Designing a minibinder against the cement protein Gp24

The target is Gp24, a structural cement protein from Corallococcus, and the sequence used here may represent just one domain of it.

Target sequence: MQTTIPQYQMERGFPGQLAEHDTPQRIVSRFNAESTAAIPWGVLVAEDTTSAQGVKLLAAATDKVAGVTVYSARHGYEAYAGTGLKPKEILNVLAQGAVLVRVEQAVVKGDRAFARFAGTGQKGGFRKDADTANAVELKGAMYLTSAAANGIAVLLLDANTIRAGQA

The binder is a helical miniprotein of 77 residues, and it starts from this sequence: DHRRRRLEREEERLWEELNRLSMRLFNISAAISAVAESPDKDPALLARLKREFERVMEQFHRAAQRYLEVRRELRRQ

The two are predicted to dock like this:
Amino acid sequence: MQTTIPQYQMERGFPGQLAEHDTPQRIVSRFNAESTAAIPWGVLVAEDTTSAQGVKLLAAATDKVAGVTVYSARHGYEAYAGTGLKPKEILNVLAQGAVLVRVEQAVVKGDRAFARFAGTGQKGGFRKDADTANAVELKGAMYLTSAAANGIAVLLLDANTIRAGQA
Amino acid sequence: DHRRRRLEREEERLWEELNRLSMRLFNISAAISAVAESPDKDPALLARLKREFERVMEQFHRAAQRYLEVRRELRRQ
């Protein structure tokens, strides 16, 4: 454990808020393909294999990553007002770029990102390790800021396609 | 100036509210998943959790809209 790391700073903002960062940004409209679950903003979602544009909560290490759900009030379409969070509703997914996310454990700038698919916690929630066998590394993603456990960090999706790593 | 300070205090209050609401959404979403995955998928419990999720999402959305508006105004100052 590094004991010389500066005191963690909590990033202002909320999960799913787009980050100001000079990097390529790709946001795609999708729909919530879950039959029962609502999908919160600021979580990692997977491609749905039974639909062309659907996404679902991460459920397995082998799921194909779609991106991170983002809050998008500025586009004249409210994500809550019948949009995106309930089954079959439209939601915005960041496939490449920077977004604010809540982390389950303390992270430091430069840490690799992992997304939860099992165990206790939010599916698609963010960590810096596999939580035994409950989270999978996101190849092409990393944290740009440090944060305390349950704090907010900036997540960079740097690669054109984010891939779940092999556990 | 006092307008800027008022906006900064409002930004902080909204950020604290968004922090609380996002944690509630996290917990409700996890609860919905747990109930949906259990052998005893109590439909009444699931319906209650979905309604609670929707109610908290409304609160989050209103707070997020105002928070982003306040941040935009602070950038203009």

The site on Gp24 is made mostly of loops. It includes the target's R12 to E20 stretch, the run from T36 to W41, and the neighborhoods of Y71, L85 and Q122, with R102 contributed by a strand. The binder lays two helices across this surface. All structures and outcomes that follow are computed, and none has been tested in the laboratory.

Each mutant carries one or more swaps in the binder and is compared with the baseline, meaning the best design so far.

Q: Near the end of the binder's second helix, R75 forms a salt bridge with the target's E20. What does R75H do?

A: The swap is predicted to be neutral, and the baseline stays. Histidine, shorter and mostly uncharged, gives up the bridge and only grazes the target's I5. Elsewhere, binder L25 gains contact with target W41, and binder L46 with target T36. The bridge seems dispensable, perhaps because water competes for charges at the edge of an interface.

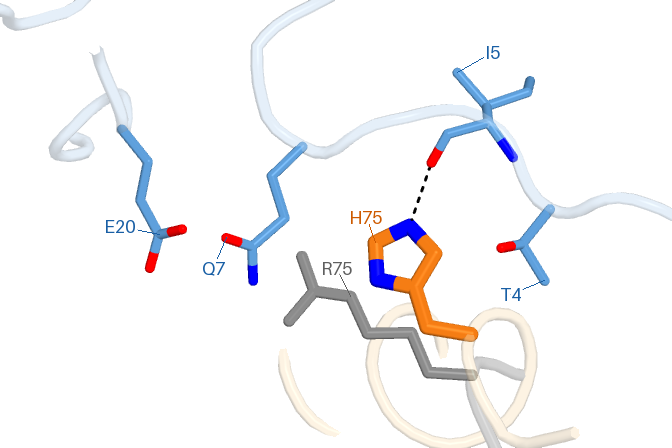
R75H near the target's I5 and E20, with the old side chain in gray, the new one in orange and target residues in blue. In every panel, a dashed line is a polar contact in that particular model; the discussion ignores those that don't recur across predictions.

Q: In the second helix, A64 rests against the target's F14 and Y71, L68 touches those two and Q17, and R72 has no lasting contact. How does a mutant with A64F, L68I and R72E fare?

A: It is predicted to be severely damaging and is set aside. The binder can no longer be placed on the target with confidence, so there are no new contacts to read. A phenyl ring may not fit where a methyl group sat, and isoleucine branches closer to the backbone than leucine does, but this mutant cannot assign the blame to any one swap.

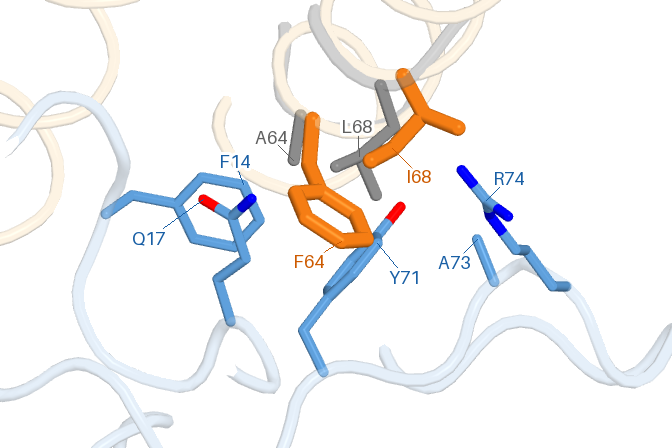
A64F and L68I laid onto the baseline pose, beside the target's F14, Q17 and Y71.

Q: F26, in the first helix, leans on the target's Q122. What follows from adding a hydroxyl with F26Y?

A: The change is predicted to be tolerated, with no clear gain, so phenylalanine remains. The tyrosine touches the target's P40, V43 and R102 as well as Q122, and hydrogen bonds to the backbone of G42. Binder A36 and L46 also meet target T36. These extra contacts bring no evident benefit, possibly because the hydroxyl must shed water to make its bond.

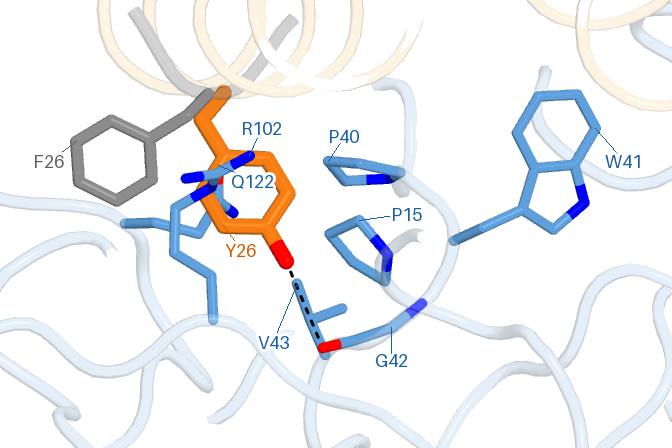
F26Y among the target's P40, G42, V43, R102 and Q122.

Q: L18, also in the first helix, lies against the ring of the target's F14. What is the effect of L18Q?

A: Predicted binding is much weaker, and leucine stays. No reliable bound arrangement emerges for this mutant. Glutamine is similar in size to leucine but ends in a polar amide, so the likely lesson is that F14 needs a nonpolar partner here.

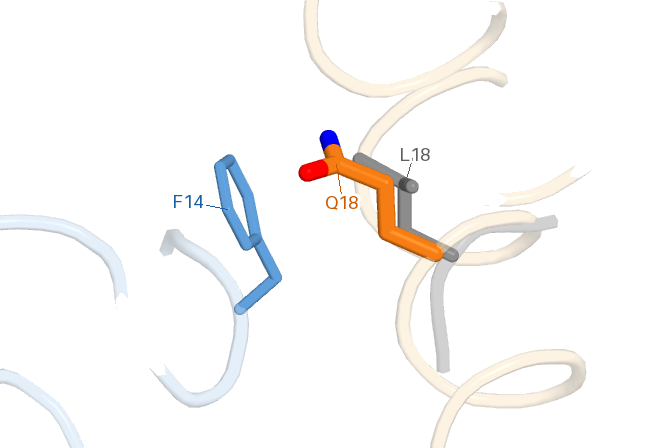
L18Q laid onto the baseline pose, next to the target's F14.

Q: From the second helix, Y67 contacts the target's G13 and F14 and hydrogen bonds to the G13 backbone. What happens with Y67H?

A: This mutant is predicted to be deleterious and is dropped. The histidine merely brushes the target's R12 and F14, and the hydrogen bond is gone. Although histidine is aromatic and can form hydrogen bonds, it probably lacks the reach to cover F14 and meet the backbone at once.

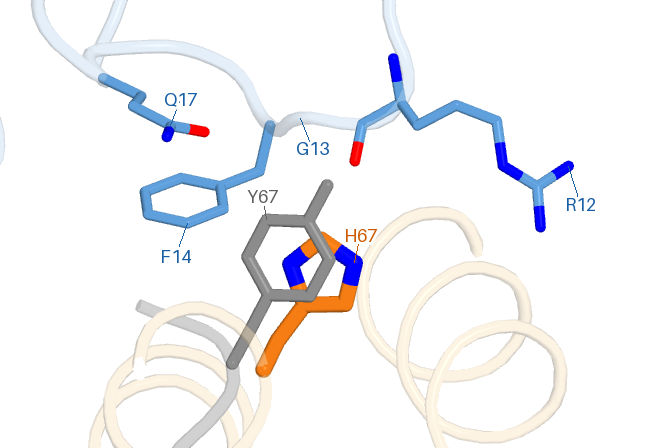
Y67H beside the target's R12, G13 and F14.

Q: F53, in the second helix, sits against the target's A38 and P40. Where does F53H leave the design?

A: Far behind the baseline, with much weaker predicted binding, so the swap is not kept. Only a faint contact with P40 remains. Alanine and proline offer nonpolar side chains, and the smaller, more polar imidazole presumably covers them less well than a six-membered ring.

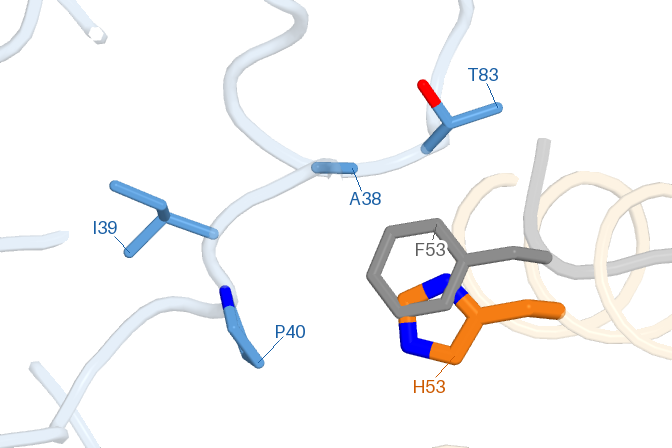
F53H near the target's A38, I39 and P40.

Q: Q65, further along that helix, lightly touches the target's Y71 and A73. What comes of introducing a positive charge with Q65K?

A: The predicted effect is neutral, and the baseline is unchanged. Lysine makes only a glancing contact with Y71. Neither side chain engages the target much, which may be why the exchange matters so little.

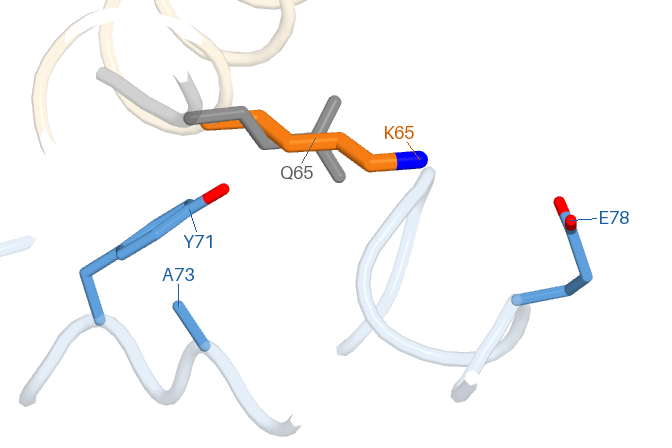
Q65K near the target's Y71, A73 and E78.

Q: In the first helix, S22 contacts the target's P15 and hydrogen bonds to R102, while L25 skims Q122. In the second, L68 meets the target's F14, Q17 and Y71. What do S22Q, L25I and L68F do together?

A: The combination is predicted to be strongly deleterious and is discarded. It yields no trustworthy model of the complex. Two of the swaps add bulk at positions already in contact with the target, so crowding is plausible. L68 has now changed in two poorly performing mutants, but always alongside other swaps, so its own role remains unsettled.

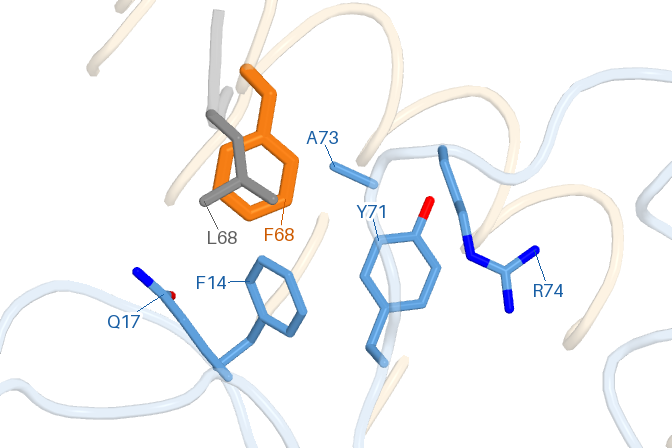
L68F beside the target's F14, Q17 and Y71.

Q: E54, in the second helix, forms a salt bridge with the target's K86. How does E54A compare?

A: Alanine is predicted to be tolerated, though not preferred, and E54 is retained. The new side chain has no consistent contact with the target. As at position 75, a salt bridge disappears at little apparent cost, and alanine's preference for helices may offset some of the loss.

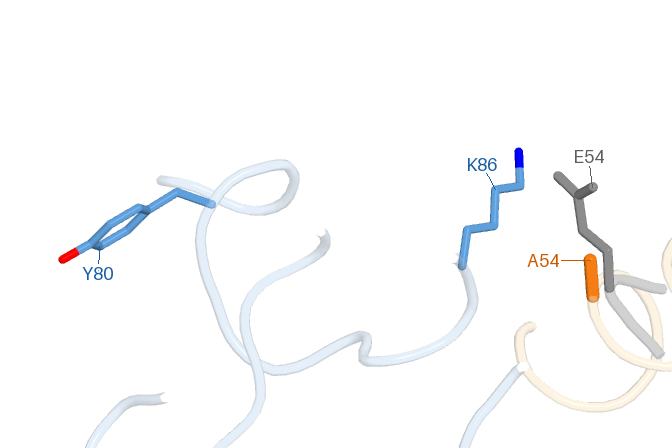
E54A near the target's Y80 and K86.

Q: Back at A64, whose methyl group meets the target's F14 and Y71, what does A64W do alone?

A: Predicted binding is far weaker, with no dependable placement of the binder, and alanine stays. The helix probably runs too close to these target rings to admit an indole. That makes A64F a reasonable suspect in the earlier triple mutant, though it does not clear the other two swaps.

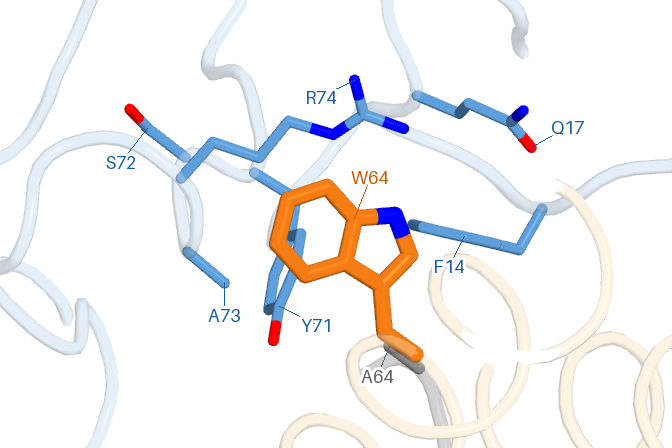
A64W laid onto the baseline pose, beside the target's F14, Q17 and Y71.

Q: A30, in the first helix, makes slight contact with the target's G121 and Q122. What is the result of A30T?

A: The swap is predicted to be beneficial, and this mutant becomes the baseline. Threonine touches the same two residues just as lightly, so the contacts do not explain the gain.

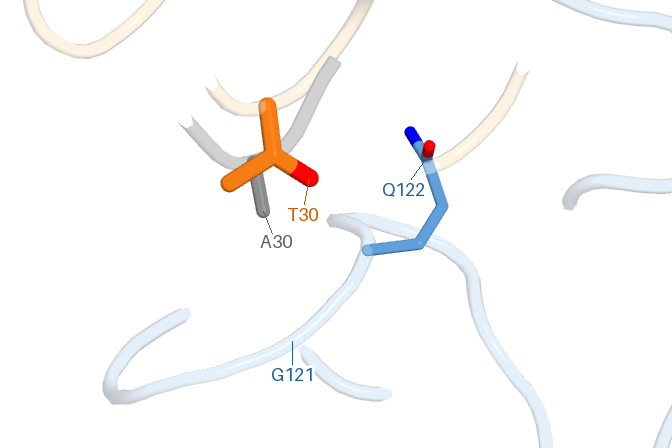
A30T beside the target's G121 and Q122.

Q: F60, in the second helix, lies against the target's F14 and W41. With T30 now in place, what does F60M bring?

A: Stronger predicted binding, so M60 joins T30 in the baseline. Methionine keeps both partners, and binder K50 recovers a hydrogen bond to the backbone of target T36 that was present in the starting design. Sulfur interacts well with aromatic rings, and a flexible chain may settle against these two more easily than a rigid phenyl group.

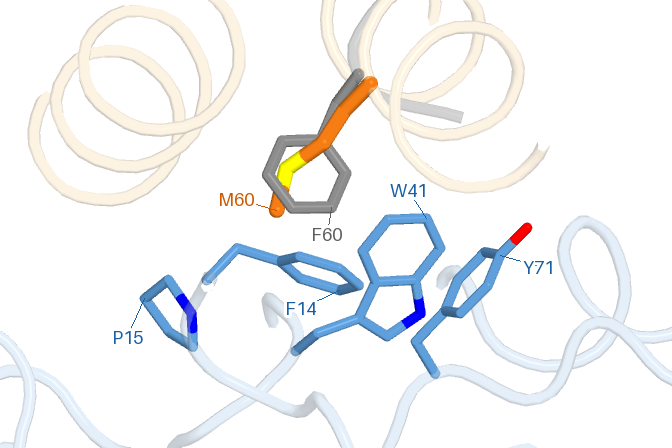
F60M with the target's F14, P15, W41 and Y71.

Q: P39 lies in the loop joining the binder's helices and has no persistent contact with the target. What about P39A?

A: It is predicted to be neutral, and proline is kept. Alanine does not engage the target either. The loop apparently manages without proline's backbone constraint.

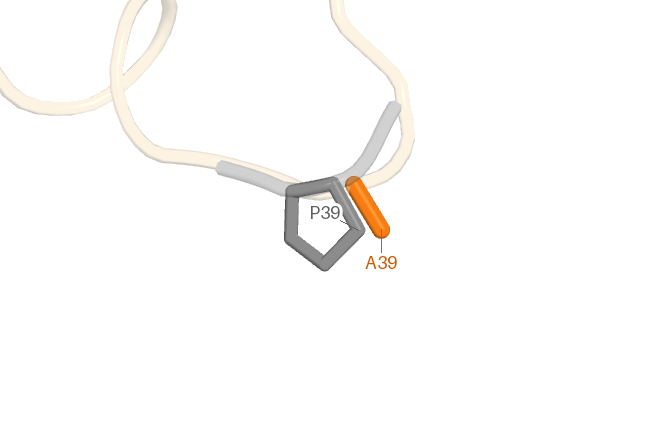
P39A, with no target residue close enough to be drawn.

Q: S33, late in the first helix, just reaches the target's A37 and L57. What does the extra methyl group of S33T do?

A: Predicted binding is about the same, so serine remains. Threonine makes the same marginal contacts, while the salt bridge between binder E37 and target K123 is lost. Once again the design seems able to spare an ion pair.

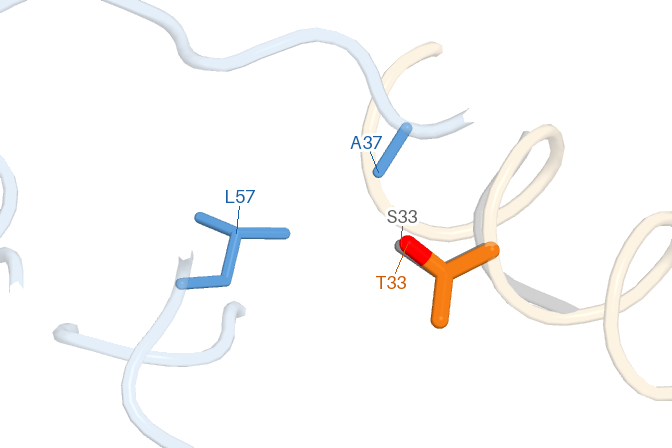
S33T beside the target's A37 and L57.

Q: W15, in the first helix, contacts the target's R12 and G13 and hydrogen bonds to the G13 backbone. In the second helix, F53 now touches the target's A38, P40 and L85, and Q65 grazes Y71 and G76. How do W15Q, F53Y and Q65E fare together?

A: The mutant is predicted to be advantageous, and all three swaps enter the baseline. Q15 preserves the contacts of tryptophan, including the hydrogen bond, as an amide can donate one much as an indole does. Y53 lies against the target's A38, T83 and L85 and hydrogen bonds to the T83 backbone. Unlike histidine, it keeps the six-membered ring that this spot seems to favor. E65 forms a salt bridge with the target's R74.

The surrounding contacts shift too. Binder H61 and A64 gain contact with target W41, while the hydrogen bonds from binder N19, K50 and H61 to target R102, T36 and Y71, respectively, are lost. No swap is tested alone, so the credit belongs to the set.

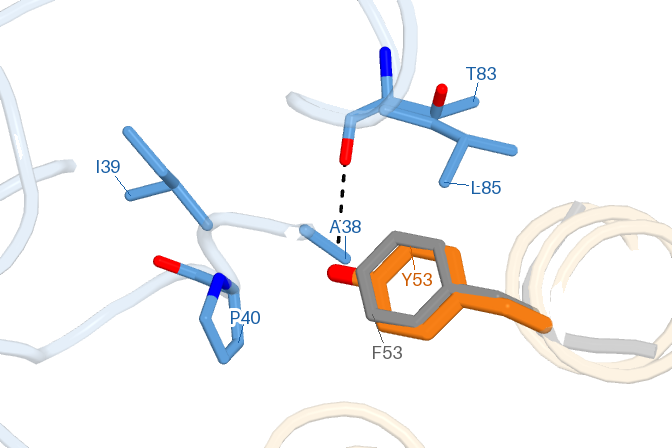
F53Y among the target's A38, P40, T83 and L85.

Q: E12, early in the binder's first helix, has no stable contact with the target. What happens when E12D shortens it?

A: The outcome is predicted to be neutral, and glutamate stays. Aspartate does form a salt bridge with the target's R12. That pair may be too exposed to add much, and aspartate is also less suited to a helix.

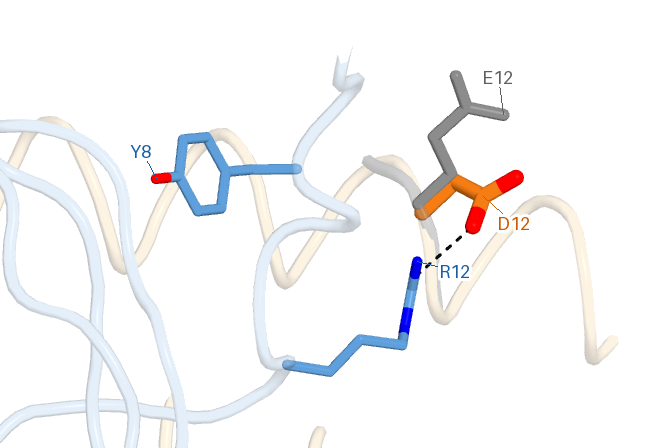
E12D near the target's Y8 and R12.

Q: In the first helix, E11 lies along the target's R12 and forms a salt bridge with it, E12 has no regular partner, and I32 contacts the target's T36. What do E11L, E12K and I32L do in combination?

A: They are predicted to be tolerated without improving on the baseline, and none is carried forward. L11 and K12 make no sustained contact, while L32 lightly touches the target's T36, A37, A38 and L85. Pairing a charge with R12 appears optional, although opposing effects among the swaps could be hidden.

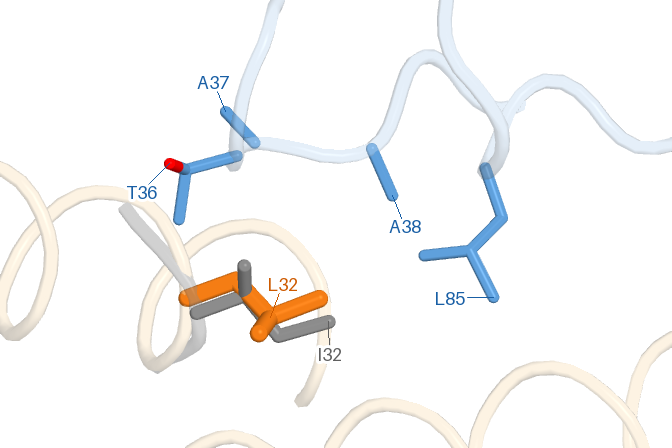
I32L near the target's T36, A37, A38 and L85.

The best design overall therefore carries W15Q, A30T, F53Y, F60M and Q65E. Its predicted binding is much stronger than that of the starting design, and its interface is modelled with confidence.

Final sequence: DHRRRRLEREEERLQEELNRLSMRLFNISTAISAVAESPDKDPALLARLKREYERVMEQMHRAAERYLEVRRELRRQ

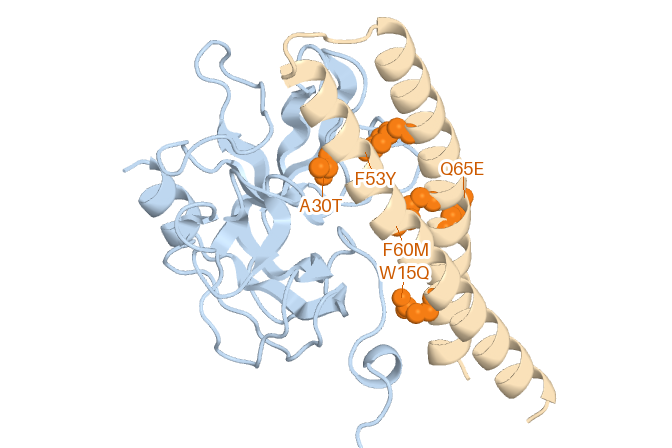
The final complex, with the target in pale blue, the binder in pale orange and the side chains that differ from the start as orange spheres.

What does Gp24 want from a binder? The predictions favor a close, largely nonpolar fit around the target's F14, W41 and Y71. On the binder, that means leucine at 18, methionine in preference to phenylalanine at 60, a small residue at 64, and tyrosine at 67 to reach the target's G13 backbone. Position 53 suits a six-membered aromatic ring facing the target's A38 and L85. Threonine is favored at 30 for reasons the contacts leave open, and Q15, Y53 and E65 are favored as a group. Binder S22 and L68 are sensible to keep, though neither is tested alone, and position 26 accepts phenylalanine or tyrosine.

The predictions argue against a polar amide at 18, histidine at 53 or 67, and a bulky ring at 64. Individual salt bridges to the target's R12, E20, K86 and K123 appear to matter little, so the shape and chemistry of the central contacts deserve attention first.